The target is a MarR-family DNA-binding transcriptional regulator from Belnapia: MSDDPDRQLQILCKTFLSEIRSDQPDLNLRQLAVLLVVYQTDELQTVRGLAKHLNISKPAVTRALDRLGEFGLVRREIDPKDRRSVLVQRTAGGAVMVRRLEAAMAQAVIILEPRATGQDKAGL

The starting binder is a nanobody, numbered sequentially along its chain: QLQLVESGGGLVQAGGSMRLSCAASGTVFFHVMGWHRQAPGKQRELVAKISILGIKYDDSVKGRFTISRDNTKNTVYLQMNSLKVEDTAVYYCAAEYLGYERETYWGQGTQVTVSS

Structure prediction before any mutation:
């Protein structure tokens, strides 16, 4: 069965509303994309790799990483095997933020899901 | 604890098709989802995985297998076409959370047997 496109858009909208209303850092789209790629791929990212994945310039990636670093959501180190390469490392703070985003999205799914009548005590 | 339950395995003739499903007990929006298999006497090996950046297949299954996911149902699928006897294995669903520390969750496995 195909997904309901209106429900998927509503989930996205409700997730963003939850995040904007929170005290958490207000990331722009580029910063959020960089964060999500860093935390949702199994290989270590470089500035060059992120620029390629996102189809944006290396300076644009660096500016996003600067901002994310100010919030403690990533850190950078020079690749010991290639001094021209900058590795993007995860942090505990970034992992917490990504898990919180997932939780907000999960909550949006629950709120927007049709529920069977008579399920009155699921959370006791 | 995230739990994964595979279904859809069984016996199939060579050249046939089969669809595996993996239902997660919770949200998997930000997990790298994948299928692995373990043939008798062999190590468990990656078959296919799907992440935010795309899909990766083992070379032995490219063009025959398709991984897909439905995050609103917390389910991942493996469509297997043009099955060969060498595809016979126990197939495992995996969900990998790549936060600060990697967290990997495995299903119990489902047997796929391809007869000639």
């Amino acid at each position: 069965m195909s997904d309901d496109p209106d429900r998927q858009l509503q989930i996205l909208c409700k997730t963003f509303l939850s995040e904007i209303r929170s005290d958490q850092p207000d990331l722009n789209l580029r910063q959020l994309a960089v964060l999500l790629v860093v935390y949702q791929t199994d290989e270590l990212q470089t500035v060059r790799g992120l620029a390629k994945h996102l189809n944006i310039s290396k300076p644009a990636v660096t500016r996003a990483l600067d901002r994310l670093g100010e919030f403690g959501l990533v850190r950078r180190e020079i690749d010991p095997k290639d001094r021209r390469s900058v590795l993007v490392q995860r942090t505990a703070g970034g992992a917490v933020m990504v898990r919180r985003l997932e939780a907000a999205m999960a909550q949006a799914v629950i709120i927007l899901e049709p529920r069977a009548t008579g399920q009155d005590k699921a959370g006791l | 604890q995230l739990q994964l339950v595979e279904s859809g395995g069984g016996l199939v003739q060579a050249g046939g098709s089969m669809r595996l499903s993996c239902a997660a007990s919770g949200t998997v929006f930000f997990h790298v989802m994948g299928w692995h298999r373990q043939a008798p006497g062999k190590q468990r090996e990656l078959v296919a995985k799907i992440s935010i950046l795309g899909i990766k297949y083992d070379d032995s299954v490219k063009g025959r297998f398709t991984i897909s996911r439905d995050n609103t149902k917390n389910t991942v699928y493996l469509q297997m076409n043009s099955l060969k006897v060498e595809d016979t294995a126990v197939y495992y669903c995996a969900a990998e959370y790549l936060g600060y520390e990697r967290e990997t969750y495995w299903g119990q496995g489902t047997q796929v047997t391809v007869s000639s």

All structures and binding changes here are computational predictions, not measurements.

May I ask whether F30→Y/R102→Y is bad news for binding?

Yes, binding is predicted to weaken, so the start remains the running best. Its F30, in CDR1, rests against target L36, Q40, V98, L101 and E102, while R102, in CDR3, only grazes target D42. A tyrosine hydroxyl may suit F30's largely nonpolar patch poorly, but the variant cannot be placed reliably, and neither substitution can be blamed alone.

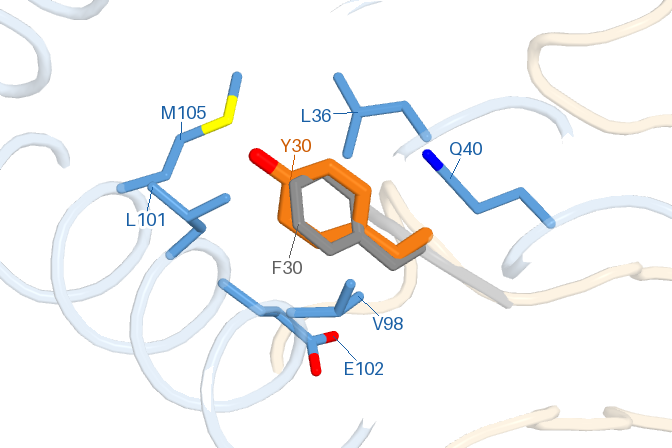
F30→Y is overlaid on the earlier pose, with the old side chain gray, the new one orange and target L36, Q40, V98, L101, E102 and M105 blue. Here and below, any dashes link polar atoms that lie close in one sampled model; the text goes by what most predictions agree on, which may be fewer bonds.

Could you assess whether S51→D makes a better or a worse binder?

A better binder, by prediction, and it becomes the running best. The CDR2 serine hardly reaches target Q40, whereas aspartate lies against target T41 and hydrogen-bonds to the backbone of D42, probably anchoring the loop. Binder L98 also trades its packing against target D42 for Y39, Q40 and R90.

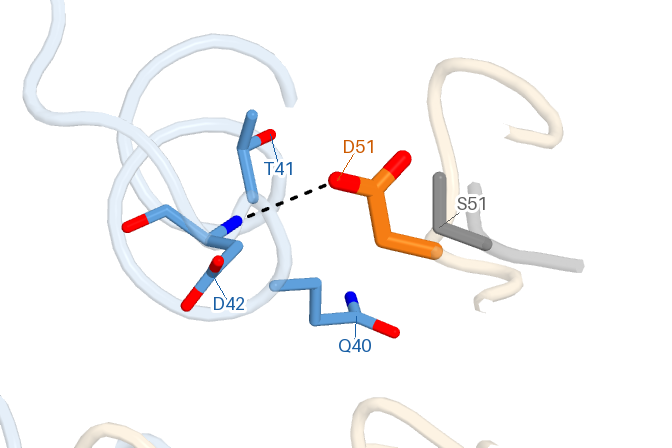
S51→D is shown beside target Q40, T41 and D42.

Gain, loss or no change from V32→P?

A predicted loss. This CDR1 valine skims target Q40 and D42, and proline settles against Q40. Binder F30 exchanges target L36 for M105, and binder Y97 loses its hydrogen bond to the target's R99 backbone. Proline's rigid ring may distort the loop.

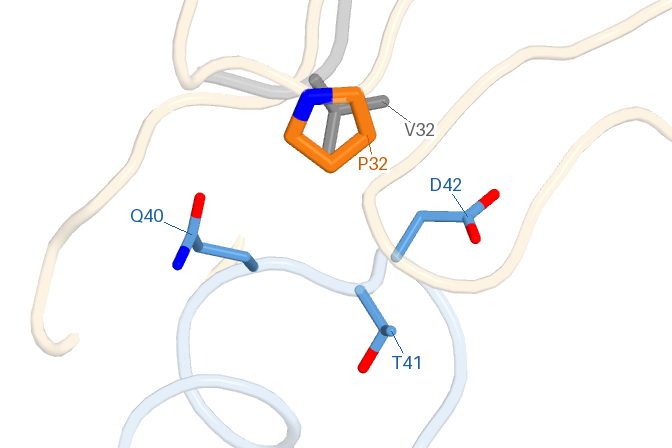
V32→P is shown with target Q40, T41 and D42.

How does I52→V rate: better binder, worse binder, or equivalent?

About equivalent in the model, so isoleucine stays. Both residues at this CDR2 position touch target Q40 and share a backbone-to-backbone hydrogen bond with it, suggesting that isoleucine's extra carbon adds little.

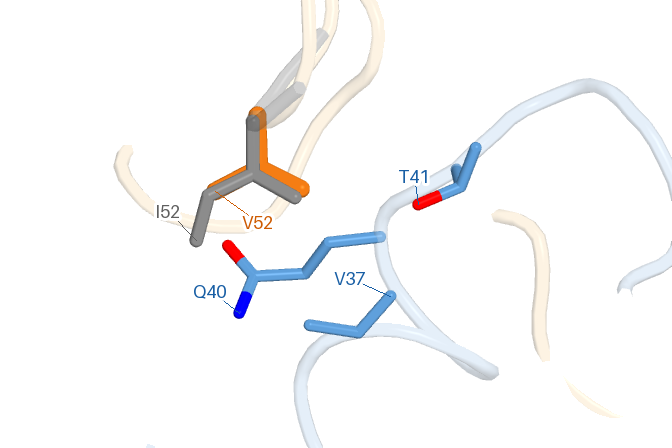
I52→V is shown near target V37, Q40 and T41.

Is V32→A bad news for binding?

Yes, predicted binding falls. Alanine keeps only a faint touch on target D42. Binder T27 and F30 lose target A106 and L101 respectively, and Y97 loses its bond to the target's R99 backbone. Valine may support its neighbours despite making little contact itself.

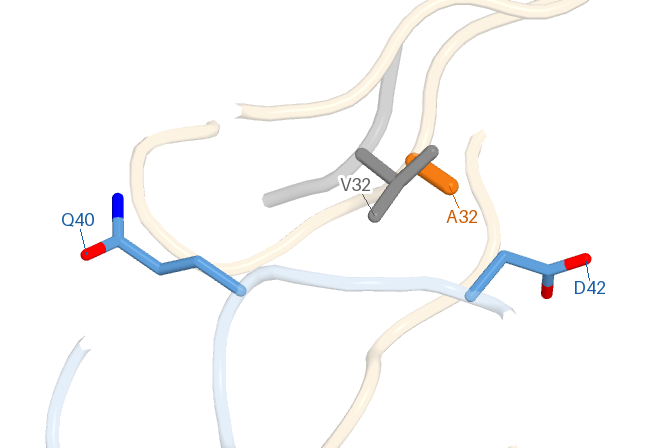
V32→A is shown beside target Q40 and D42.

Would you say R102→L makes a better or a worse binder?

A far worse binder, the model predicts. In the running best, this CDR3 arginine forms a salt bridge with target D42, despite the like charge of target R90 nearby. Leucine cannot pair with an acid, a plausible cause, although the variant has no dependable pose to inspect.

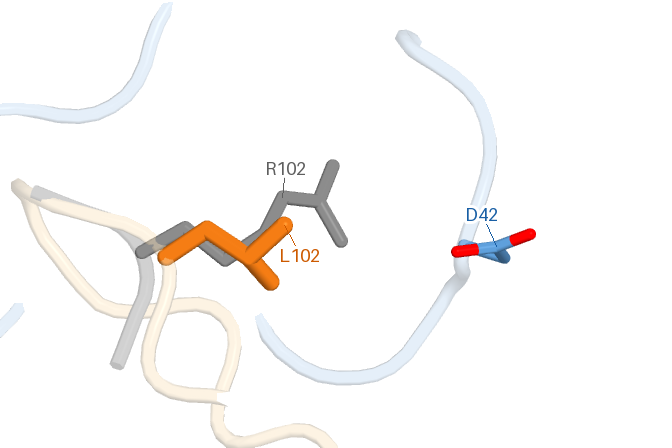
R102→L is shown with target D42.

Gain, loss or no change from V28→Y?

A large predicted loss. The CDR1 valine brushes target E102, while tyrosine finds no steady partner and the binder shifts. Binder H31, V32 and K49 gain contacts with target Q40, D42 and E43, but T27, F29 and F30 lose target A106, M105 and L36. The bulky ring may be incompatible with the earlier nonpolar packing.

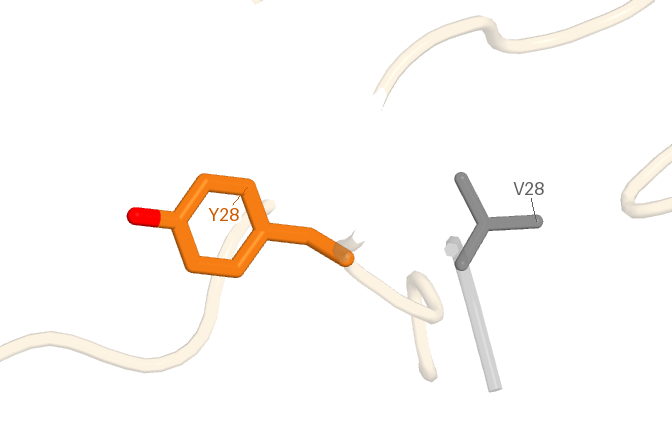
V28→Y is shown with the old binder laid onto the new pose and no target residue close enough to draw.

How does D51→L rate: better, worse, or equivalent?

Worse, as computed. Leucine leans on target D42 but gives up aspartate's hydrogen bond to that backbone and its contact with T41. Binder L98 also loses packing against target R90, and a new salt bridge from binder K56 to D42 apparently cannot compensate.

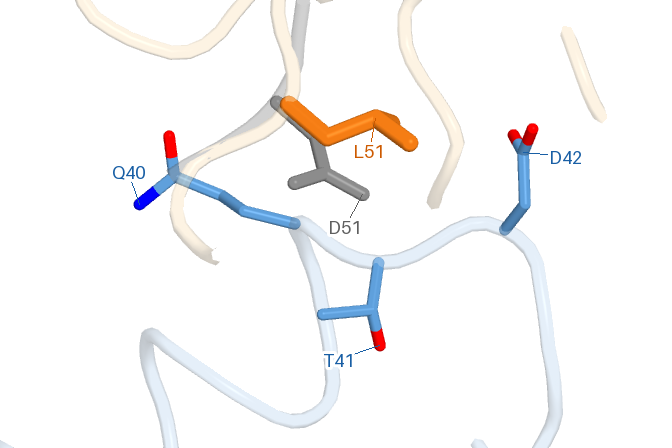
D51→L is shown beside target Q40, T41 and D42.

May I ask whether I52→N is bad news?

Yes, very bad news for predicted binding. Asparagine keeps both the packing and the backbone bond with target Q40, while binder L98 swaps target R90 for D42. These contacts do not explain so large a drop, though valine's tolerance suggests that the position needs a nonpolar side chain.

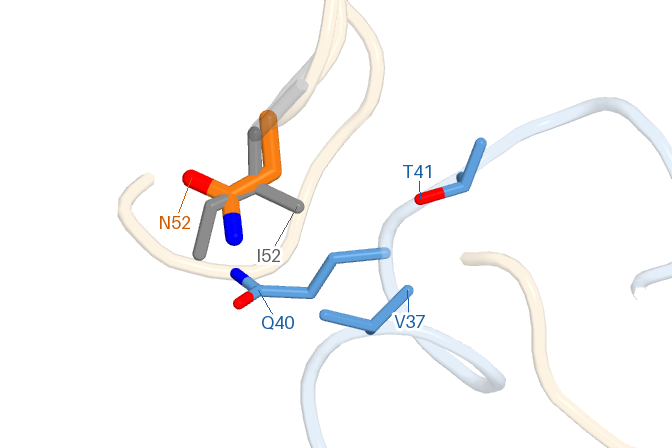
I52→N is shown near target V37, Q40 and T41.

Does K49→N make a better or a worse binder?

A worse binder is expected. The CDR2 lysine lies against target D42 and forms a salt bridge with it, whereas the shorter, neutral asparagine scarcely reaches it. The missing charge pair is the likely cost, and binder L98 also loses target Y39.

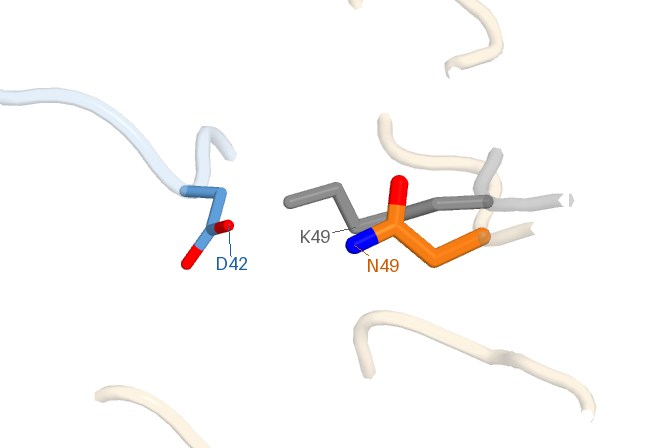
K49→N is shown with target D42.

Gain, loss or no change from F29→L/G99→A?

Essentially no predicted change, and the pair is not kept. In CDR1, F29 covers target E102, M105, A106 and V109, with a backbone hydrogen bond to E102; leucine has only a backbone bond to target Q40. Binder position 99, in CDR3, stays marginal near target R90 and A95. Binder V32 and L98 gain target D42, while T27, F30 and Y97 lose contacts. The contacts do not explain the even outcome.

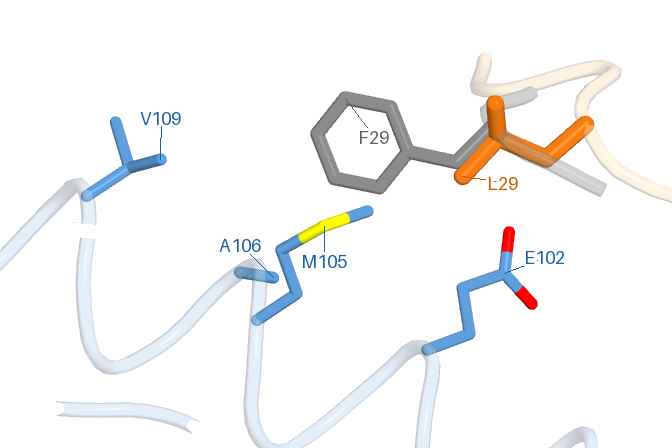
F29→L is shown with target E102, M105, A106 and V109.

How does H31→E/Y97→Q rate: better, worse, or equivalent?

Far worse by prediction, with no reliable pose. Binder H31, in CDR1, grazes target E102, so glutamate there could be repelled. Y97, in CDR3, rests on target R99 and bonds to its backbone, which glutamine may fail to reproduce. Either or both could be responsible.

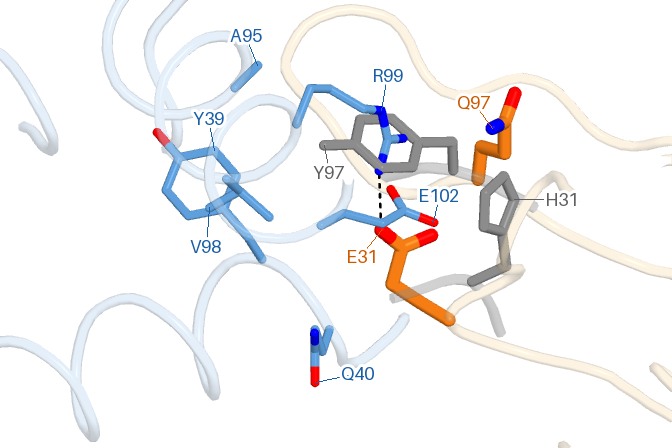
H31→E/Y97→Q is shown among target Y39, Q40, A95, V98, R99 and E102.

Is R102→E bad news for binding?

Yes, modelled binding is far weaker. The variant cannot be placed confidently, but glutamate would replace the salt bridge to target D42 with like charges. Any attraction to target R90 seems insufficient to offset that.

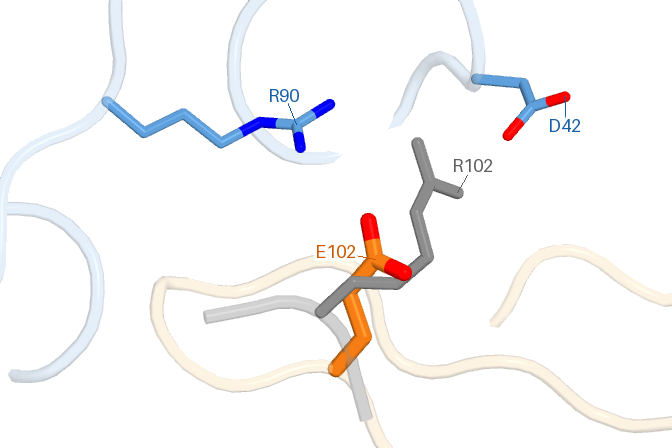
R102→E is shown with target D42 and R90.

Could you assess whether H31→M/Y100→L makes a better or a worse binder?

A better binder in the model, and both join S51→D in the running best. Methionine still only brushes target E102, and leucine, in CDR3, covers target T91 and A92 as tyrosine does. Binder Y97 exchanges its bond to the target's R99 backbone for packing and a hydrogen bond with target E102. That rearrangement may help, but neither substitution can be credited alone.

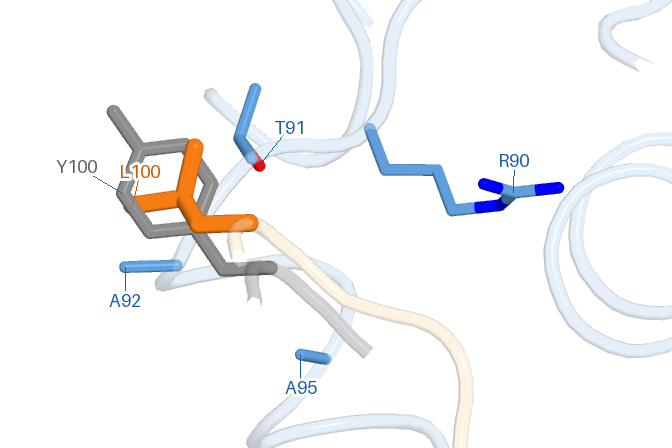
Y100→L is shown beside target R90, T91, A92 and A95.

Gain, loss or no change from L98→V?

A predicted gain, carried into the running best. The CDR3 leucine touches target Y39, Q40, T41 and R90. Valine keeps Y39 and R90 and adds a hydrogen bond from its own backbone to R90, so the smaller side chain may let the loop sit closer.

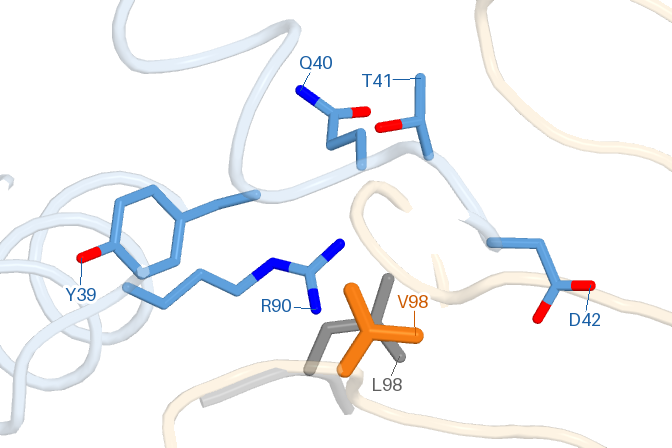
L98→V is shown among target Y39, Q40, T41, D42 and R90.

How does I52→V rate on this running best: better, worse, or equivalent?

About equivalent again, as computed, and isoleucine stays. The packing and backbone bond with target Q40 both persist.

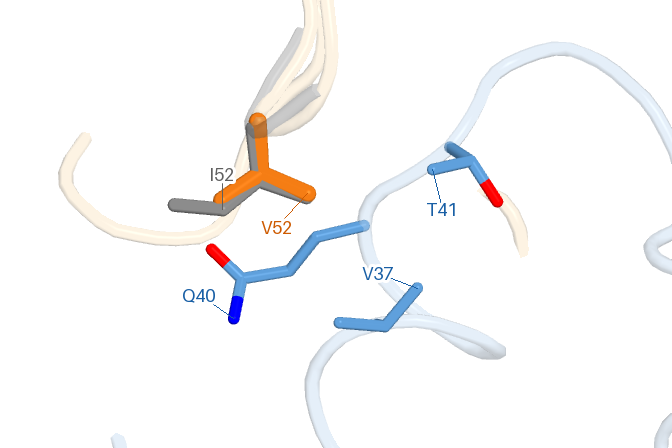
I52→V is shown with target V37, Q40 and T41.

Is V32→P bad news in this design?

Yes, a large loss is predicted. Valine now rests on target D42, and proline moves that contact to Q40. Binder T27 and F29 lose their hold on target E102, including F29's backbone bond. New contacts from binder F30 to target M105 and binder G99 to target R90 apparently fall short of replacing it.

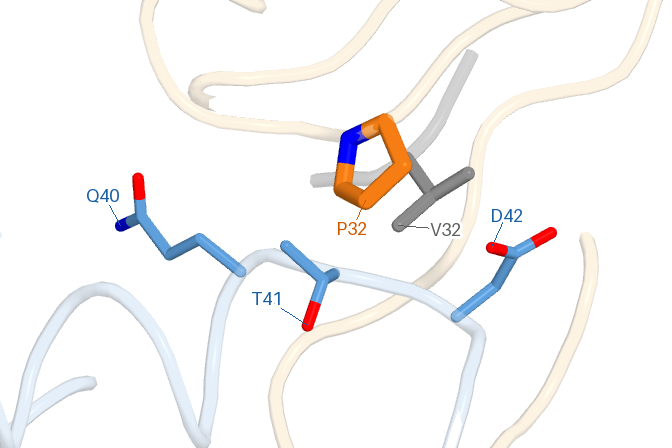
V32→P is shown beside target Q40, T41 and D42.

Which design is best overall?

The one carrying H31→M/S51→D/L98→V/Y100→L is predicted to bind far better than the start, with moderate confidence in its interface: QLQLVESGGGLVQAGGSMRLSCAASGTVFFMVMGWHRQAPGKQRELVAKIDILGIKYDDSVKGRFTISRDNTKNTVYLQMNSLKVEDTAVYYCAAEYVGLERETYWGQGTQVTVSS

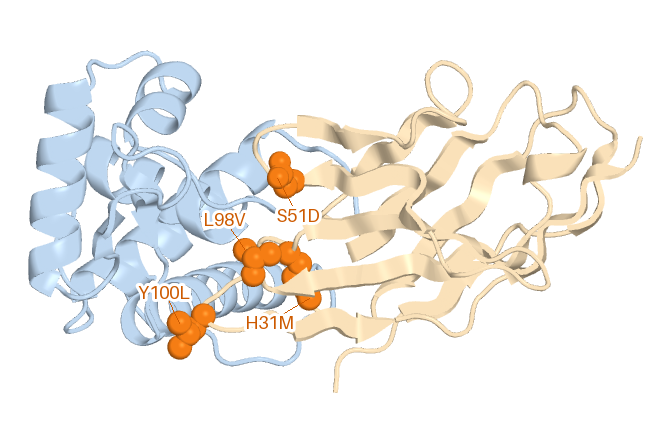
The final complex shows the target in pale blue, the binder in pale orange and side chains that differ from the start as orange spheres.

What does this target want from a binder?

Around target D42, the predictions favor positive side chains at binder positions 49 and 102, plus an aspartate at 51 that bonds to the target backbone. Against the target's helices they favor nonpolar residues: F30 on the patch around L36 and L101, isoleucine or valine at 52 beside Q40, and L53, which is untested, beside V37. Binder F29 packs broadly but is replaceable by leucine, at least alongside G99→A.

In CDR3, they favor Y97 against target R99 and E102, a compact valine at 98 against target Y39 and R90, and leucine at 100 when paired with CDR1's M31. Binder E103 adds a salt bridge to target R99.

They disfavor removing either positive charge near target D42, and placing tyrosine at binder position 28, proline or alanine at 32, leucine at 51 or asparagine at 52. Even residues that scarcely meet the target can matter, probably by holding their neighbours in place.